# Mutating an antibody Fv against a bacterial molybdopterin synthase sulfur carrier subunit

The target is the sulfur carrier subunit of a bacterial molybdopterin synthase, a small protein involved in making the molybdenum cofactor.

Target sequence: MPEVTLRLYSVLREIVGEGKIIMNVPEGSSVKELIRSLFDQYKEKFIERYGSLFKKKNMEERFLVFINNNPISSLNGFETKLKDKDKVEILEPISGG

Starting Fv: VH: EVKLLESGPGLVQPSQTLSLTCTVSGFTPRYYGDSWVRQPPGKGLEWIAAINYEGNTYYNSALKSRLSINRDTSKSQVFLKMNSLQTEDTAIYFCTRTTIQTGMSYWGPGTMVTVSS VL: DIQMTQSPPSLSASLGDKVTITCQASQDIVPLLAWYQQKPGKAPRQLIRYAHVLSLGTPSRFSGSGSGRDFSFSISNVASEDIASYYCLQEFSLSTFGAGTKLEIK

Predicted complex (target, then binder):
Amino acid sequence: MPEVTLRLYSVLREIVGEGKIIMNVPEGSSVKELIRSLFDQYKEKFIERYGSLFKKKNMEERFLVFINNNPISSLNGFETKLKDKDKVEILEPISGG
Amino acid sequence: EVKLLESGPGLVQPSQTLSLTCTVSGFTPRYYGDSWVRQPPGKGLEWIAAINYEGNTYYNSALKSRLSINRDTSKSQVFLKMNSLQTEDTAIYFCTRTTIQTGMSYWGPGTMVTVSS
Amino acid sequence: DIQMTQSPPSLSASLGDKVTITCQASQDIVPLLAWYQQKPGKAPRQLIRYAHVLSLGTPSRFSGSGSGRDFSFSISNVASEDIASYYCLQEFSLSTFGAGTKLEIK
């Protein structure tokens, strides 16, 4: 089971209550699945912060994600597969979209 | 083809309010934000305001008390107001559109605003 | 607010040189840093995003590196079309441009 380290910034850090957490993900899991797992684990706080926007499909697309300092846009996007020991940084950009 | 175009008054007097409009065409992505960036003659770039895809507004701290950014998404327009103009507000004003994945990658040609008595 | 210290304010280079420009952030900005080129009378053009990712159409002789607080931008094999001003931009918290670096060929 791949173990990934998440670093969380700004609003995600506030929702989770920590800036760094470790998650074990099923083998072959994608970035999308990781983010949706995070959404499920902290569902009440995500609903408190985002309201009706949280129900929209593709909610993960509002987040900027890096794996080992590489943006997922230079990889396979949200379908990028996670590997054991990956360092994943997730944030919502504050200024602009 | 994505195009951004700023429009504004050109010449204004001190103490007046600046009103700028940025009109965007040919842009299809769903999640974007818009910023205003200015550049005094011979000087560097200064970010001054932004509005994100949720409609939240952000301002340069030194200018915040004088600024207002708004938008009309149905017309694909972004507006900037700046109160209490002074001569040091003379600059080229650019609008720029950002996406979450690319940052400030779309720019208008800028519009010159001169604040002079 | 995050301060960006860009160095040097100006550079003079010969054709074919390698030049390096730096930006230092007042706090950790992850790799949320971009580099822009601006030629006189034109809008800025993004060359690099996320510290090291080349934007579409950026020649491979441009490169960037860094994370955290310290970032570098380099032009290998400087050409006459590289005469411009260069700016870093952080977008981690609000947006802040560096003061700029003017590149001249001589």

The site spans a sheet surface (Y9, L64, F66, E89, L91), helical residues including E61 and R62, the loop from N69 to P71, and the C-terminal tail from P93 to G97. Binder residues are marked VH or VL and numbered sequentially along each chain; unmarked residues belong to the target.

Every structure and outcome here is computed, and none has experimental confirmation. Each round mutates the current lead, initially the starting Fv.

## Round 1. VH Y32->A, VH Y58->Q, VL L32->F

These three mutations are predicted to be a regression from the current lead. VH Y58 packs against I94 and S95 and hydrogen-bonds to the I94 backbone, whereas glutamine only grazes I94. Phenylalanine at VL 32 keeps L91 and reaches P93 but gives up L64 and F66, perhaps because a rigid ring fits poorly between them. Alanine at VH 32 loses only a marginal contact with G97.

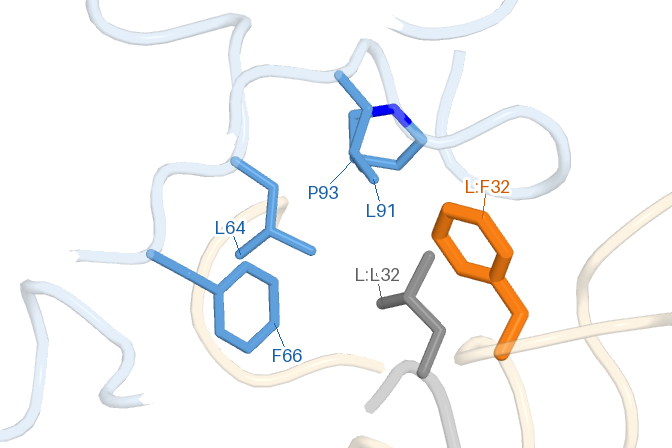
VL L32->F beside target L64, F66, L91 and P93, with the old side chain gray, the new one orange and target residues blue. Throughout, dashed lines are the polar contacts of just the one model drawn; a bond that most other predictions lack is treated as absent in the text.

## Round 2. VL V30->D, VL S93->R

The predicted effect of this pair is strongly unfavorable. The variant cannot be placed on the target with confidence, so its contacts are unknown. In the lead, VL V30 rests on Y9 and F66, and VL S93 only brushes I94. A carboxylate plausibly suits that aromatic surface poorly, although the arginine may also contribute.

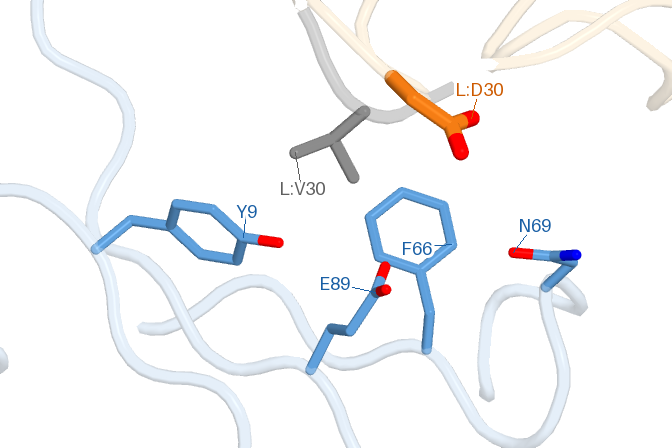
VL V30->D, overlaid on the earlier design's pose, with target Y9, F66, N69 and E89.

## Round 3. VL F92->W, VL S93->Y, VL L94->T

Carrying these mutations, the Fv is expected to bind no differently from the current lead. Tryptophan at VL 92 lies against Y9 as phenylalanine does. Threonine at VL 94 preserves the hydrogen bond to S95, which uses the binder's backbone and needs no particular side chain. Tyrosine at VL 93 adds packing on I94 while VL L32 loses L64, so gains and losses may cancel.

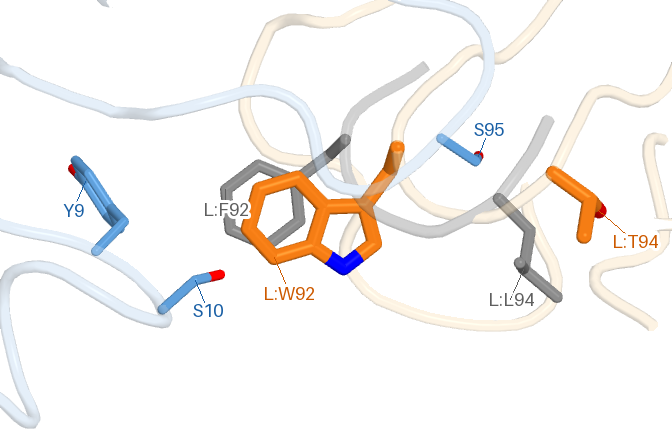
VL F92->W and VL L94->T with target Y9, S10 and S95.

## Round 4. VH Y53->H, VL P31->W, VL Y50->L

This variant appears, in the prediction, to bind less strongly than the current lead. VH Y53 hydrogen-bonds to R62 and contacts G97, but the shorter histidine hardly reaches R62. Tryptophan at VL 31 keeps F66 and adds E89, and leucine at VL 50 still meets L64, F66 and P71. Elsewhere, VH Y58 loses its packing on I94 and VL F92 leaves Y9. The cost cannot be assigned to one mutation.

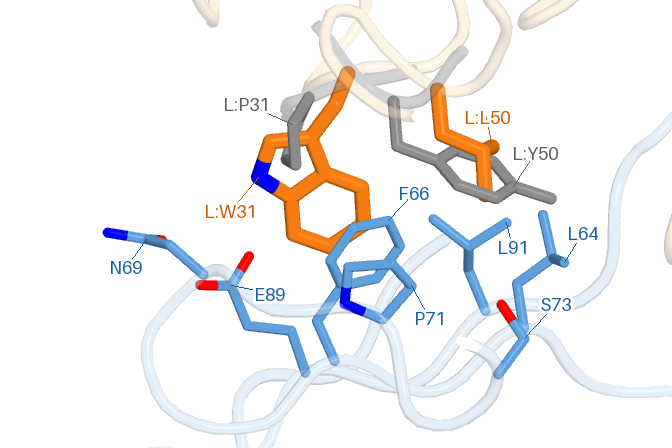
VL P31->W and VL Y50->L with target L64, F66, N69, P71, S73, E89 and L91.

## Round 5. VL L32->M, VL E91->S

Set against the current lead, this variant is a far stronger predicted binder, and both mutations are carried forward. Methionine covers L64, F66 and L91 as leucine does, and its flexible chain may fit them more closely. VL E91 only skims S95, and serine makes no stable contact, so any benefit there may come from removing a poorly paired charge near the tail. VH R30 also gains a salt bridge to E61, and VH Y31 settles against E61 and R62. Similar E61 contacts appear in round 1, however, so they are unlikely to explain the gain alone.

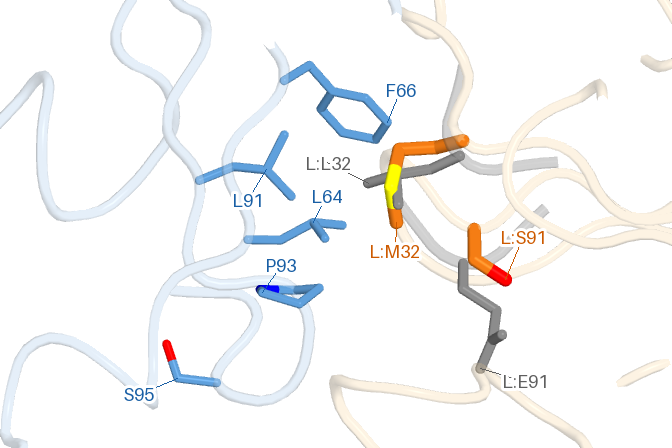
VL L32->M and VL E91->S with target L64, F66, L91, P93 and S95.

## Round 6. VH Y53->F, VL S93->G

These mutations bring no predicted change from the current lead. Without its hydroxyl, VH 53 loses hydrogen bonds to R62 and E92 and retains only a faint R62 contact. Glycine at VL 93 grazes I94, where serine makes no lasting contact. Either those bonds are worth little or the glycine compensates.

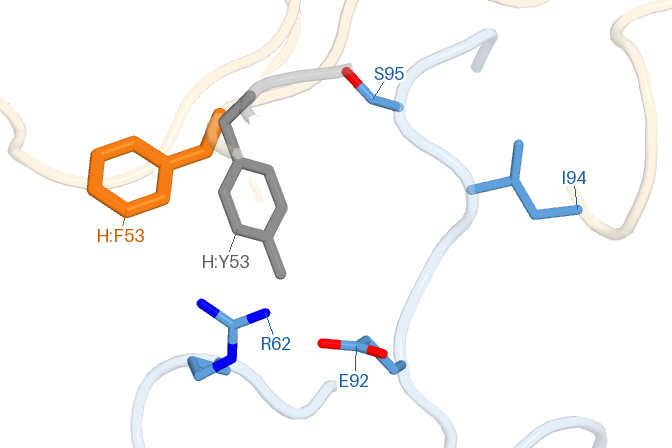
VH Y53->F with target R62, E92, I94 and S95.

## Round 7. VH G33->V, VH E54->D, VL P31->L

The predicted effect is favorable, and this variant becomes the current lead. Valine at VH 33 packs against S95 and G96, giving the tail a surface that glycine lacks. Aspartate at VH 54 keeps the salt bridge to R62, loses one to R49 and sits near the like-charged E92. Leucine at VL 31 contacts F66 and N69, as proline does.

VH Q101 now hydrogen-bonds to the E61 and F63 backbone and, through its own backbone, to S73, while VL H52 loses its bond to N70. The added tail packing and VH Q101 bonds plausibly outweigh the losses.

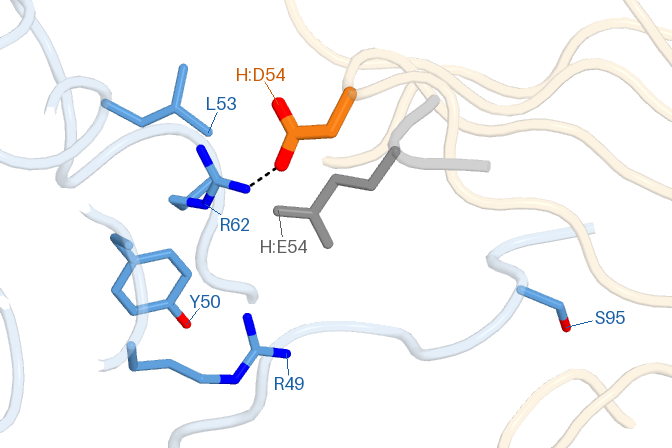
VH E54->D with target R49, Y50, L53, R62 and S95.

## Round 8. VH V33->R, VH Y58->I

With this pair, the Fv is probably no different in predicted binding from the current lead. Arginine at VH 33 trades S95 and G96 for I94, and isoleucine at VH 58 loses all steady contact with the tail. The pose shifts, and VH D54 no longer sits close to E92. Arginine may partly replace the tyrosine against I94.

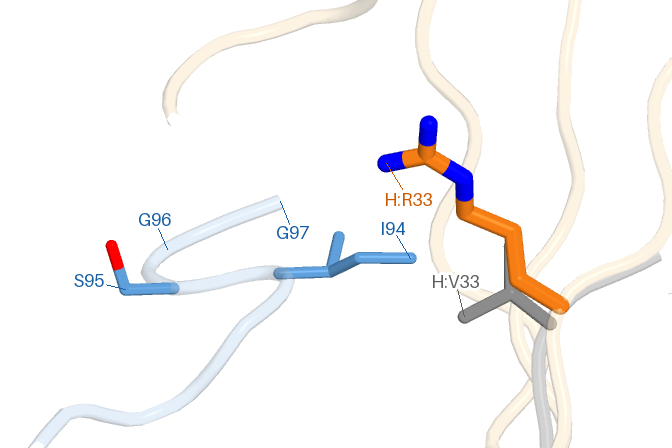
VH V33->R with target I94, S95, G96 and G97.

## Round 9. VH Y31->I, VH Q101->H

In the model, this variant seems to bind about as strongly as the current lead. Isoleucine at VH 31 barely reaches E61, whereas tyrosine lies against both E61 and R62. Histidine at VH 101 loses the F63 bond but keeps those to E61 and S73, stays on F78 and adds packing on E61. It apparently preserves most of glutamine's polar role.

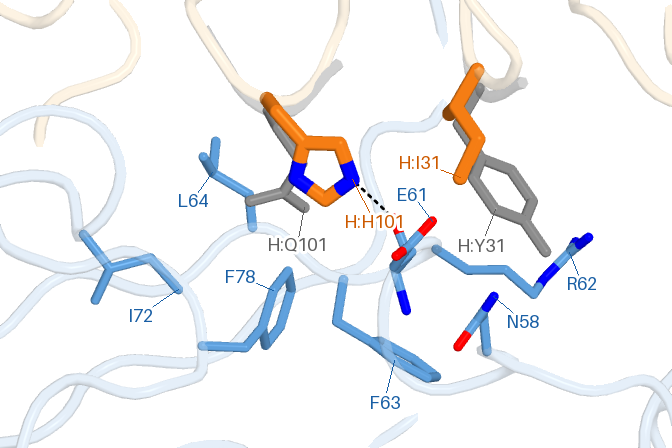
VH Q101->H and VH Y31->I with target N58, E61, R62, F63, L64, I72 and F78.

## Round 10. VL Y50->V, VL F92->W, VL S95->Q

Compared with the current lead, this variant is a weaker predicted binder. Valine at VL 50 keeps F66 and P71 but loses L64. Tryptophan at VL 92 extends from Y9 to L91, G96 and G97 and forms backbone hydrogen bonds along the tail. Glutamine at VL 95 packs on I94, replacing serine's light contacts with S95 and G97. Meanwhile, VH V33 loses S95 and G96. The new tail contacts apparently fail to offset the lost packing.

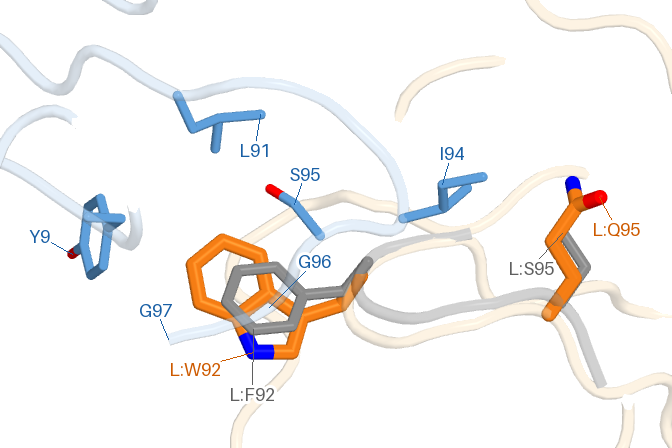
VL F92->W and VL S95->Q with target Y9, L91, I94, S95, G96 and G97.

## Round 11. VH Y31->L, VL S93->G

This pair is a predicted improvement on the current lead and is carried forward. Leucine at VH 31 keeps tyrosine's packing on E61 and R62. Glycine at VL 93 forms a backbone hydrogen bond to S95, which serine only brushes. VH T98 gains packing on G96 and a bond to the G97 backbone, and VH D54 reaches L53. VH Y58 loses its S95 packing and I94 bond, and VH Y53 its E92 bond.

Glycine's flexibility may help the tail settle. It brings no net gain alongside VH Y53->F in round 6, though, so any benefit probably depends on context.

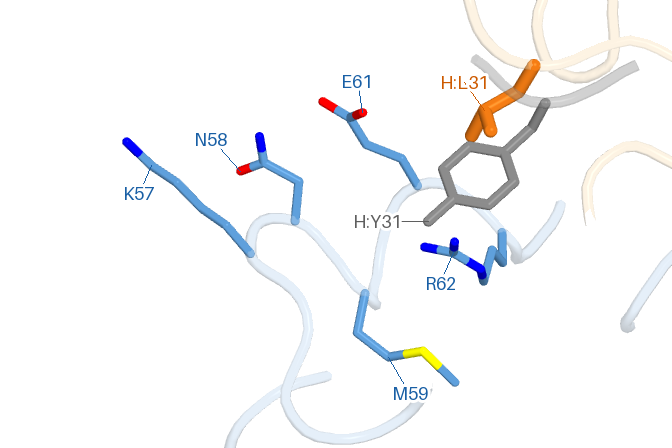
VH Y31->L with target K57, N58, M59, E61 and R62.

## Round 12. VL L31->P, VL G93->S

Restoring these two starting residues has an unfavorable predicted effect. Proline at VL 31 keeps F66 but loses N69, and serine at VL 93 loses the bond to S95. The backbone bond from VL S95 to target S95 also disappears. New bonds from VL S91 to G96 and G97, and from VL H52 to N70, do not appear to compensate. This supports the leucine and glycine together without separating them.

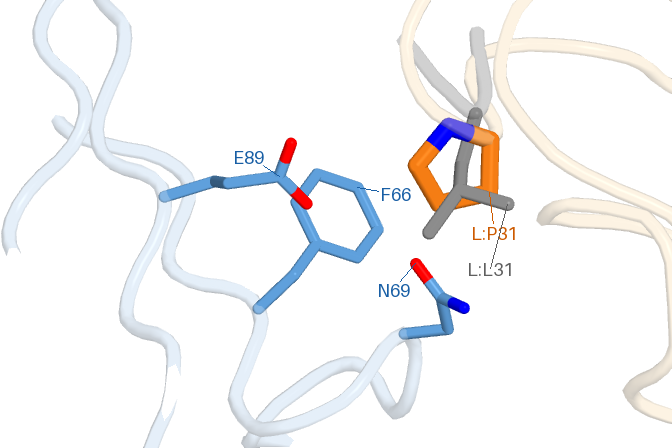
VL L31->P with target F66, N69 and E89.

## Round 13. VH L31->D, VH V33->L, VL L31->V

Carrying these mutations, the Fv is expected to be a weaker binder than the current lead. Aspartate at VH 31 loses R62 and only grazes E61, which may repel it. Leucine at VH 33 leaves S95 and G96 for a marginal contact with I94. Valine at VL 31 retains F66 and N69, so the VH mutations are the likelier cause.

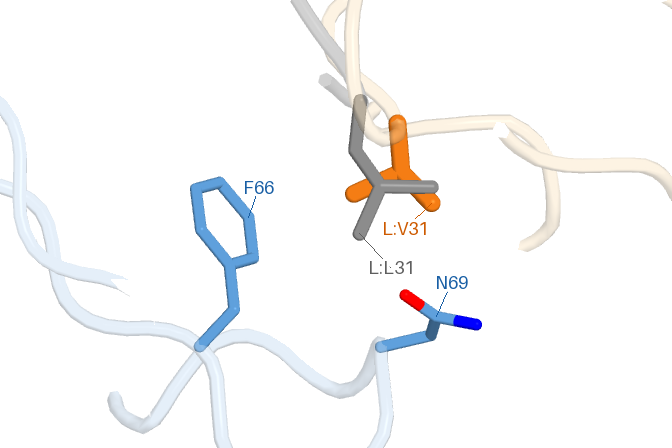
VL L31->V with target F66 and N69.

## Round 14. VL V30->D, VL S91->N

This variant is modelled to bind far less strongly than the current lead. VL V30 packs against Y9, F66 and E89; aspartate keeps only Y9 and places its negative charge near E89. Asparagine at VL 91, like serine, touches the tail only lightly, and VH L31 loses R62. Both variants with VL D30 fall sharply, which suggests repulsion and lost nonpolar packing, although neither tests it alone.

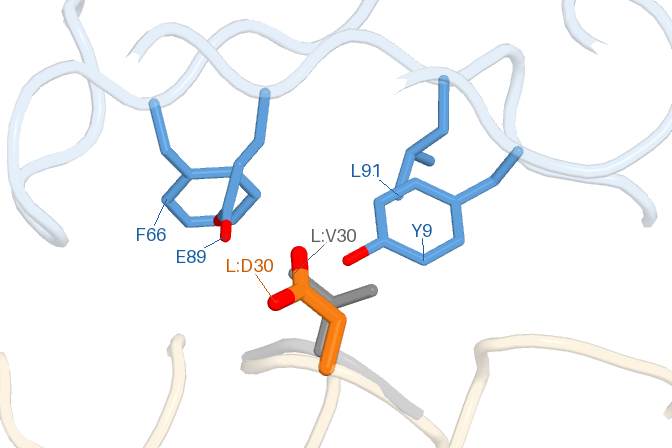
VL V30->D with target Y9, F66, E89 and L91.

## Round 15. VL Y50->I, VL S91->A

Set against the current lead, this variant is a weaker predicted binder. Isoleucine at VL 50 keeps F66 and P71 but loses L64. Alanine at VL 91 packs on G97, replacing serine's faint contacts along the tail, and VH D54 loses L53. Every aliphatic replacement of VL Y50 accompanies a decline, even leucine, which retains L64. The broad aromatic ring may therefore matter in itself, though other mutations are always present.

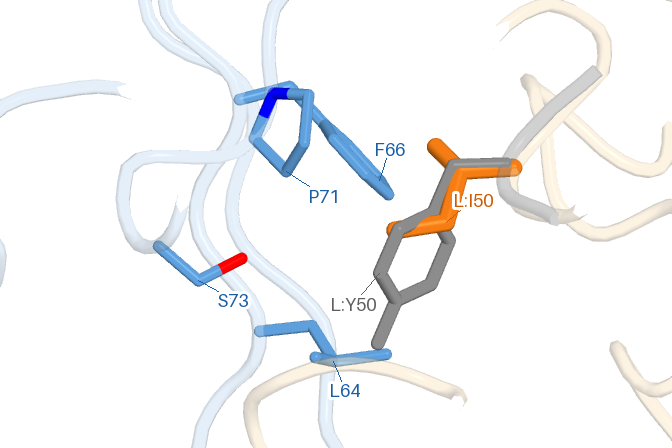
VL Y50->I with target L64, F66, P71 and S73.

## The final design and the target's preferences

The best design is the round 11 variant, predicted to bind far better than the starting Fv, with a confidently modelled interface. It carries VH Y31->L, VH G33->V, VH E54->D, VL P31->L, VL L32->M, VL E91->S and VL S93->G.

Final Fv: VH: EVKLLESGPGLVQPSQTLSLTCTVSGFTPRLYVDSWVRQPPGKGLEWIAAINYDGNTYYNSALKSRLSINRDTSKSQVFLKMNSLQTEDTAIYFCTRTTIQTGMSYWGPGTMVTVSS VL: DIQMTQSPPSLSASLGDKVTITCQASQDIVLMLAWYQQKPGKAPRQLIRYAHVLSLGTPSRFSGSGSGRDFSFSISNVASEDIASYYCLQSFGLSTFGAGTKLEIK

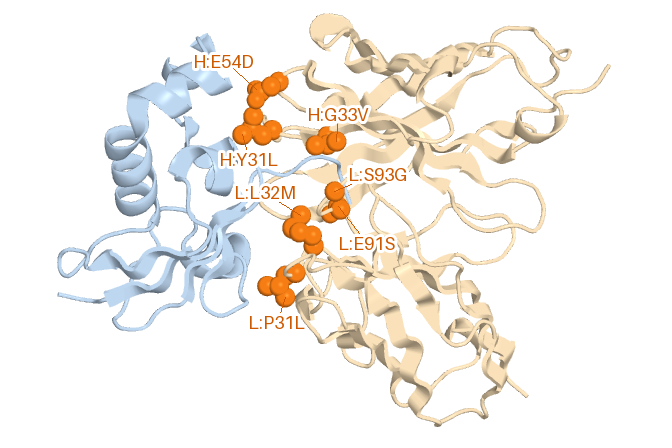
The final complex, with the target pale blue, the binder pale orange and side chains that differ from the start as orange spheres.

The predictions favor broad, uncharged cover for the sheet surface and neighboring loop. VL V30 lies on Y9 and F66, VL L31 on F66 and N69, and the flexible VL M32 on L64, F66 and L91. Aromatic residues suit VL 50, over L64, F66 and P71, and VL 92, against Y9.

Around E61 and R62, they favor complementary charges at VH R30 and VH D54, nonpolar packing from VH L31, and a polar residue at VH 101 that bonds to the target backbone. Along the tail, they favor compact residues such as VH V33, VL S91 and VL G93, with backbone hydrogen bonds around S95 to G97.

Because mutations are always combined, each preference is an inference. The predictions argue most strongly against aspartate at VL 30, and more tentatively against aspartate at VH 31, phenylalanine at VL 32 and aliphatic replacements for VL Y50.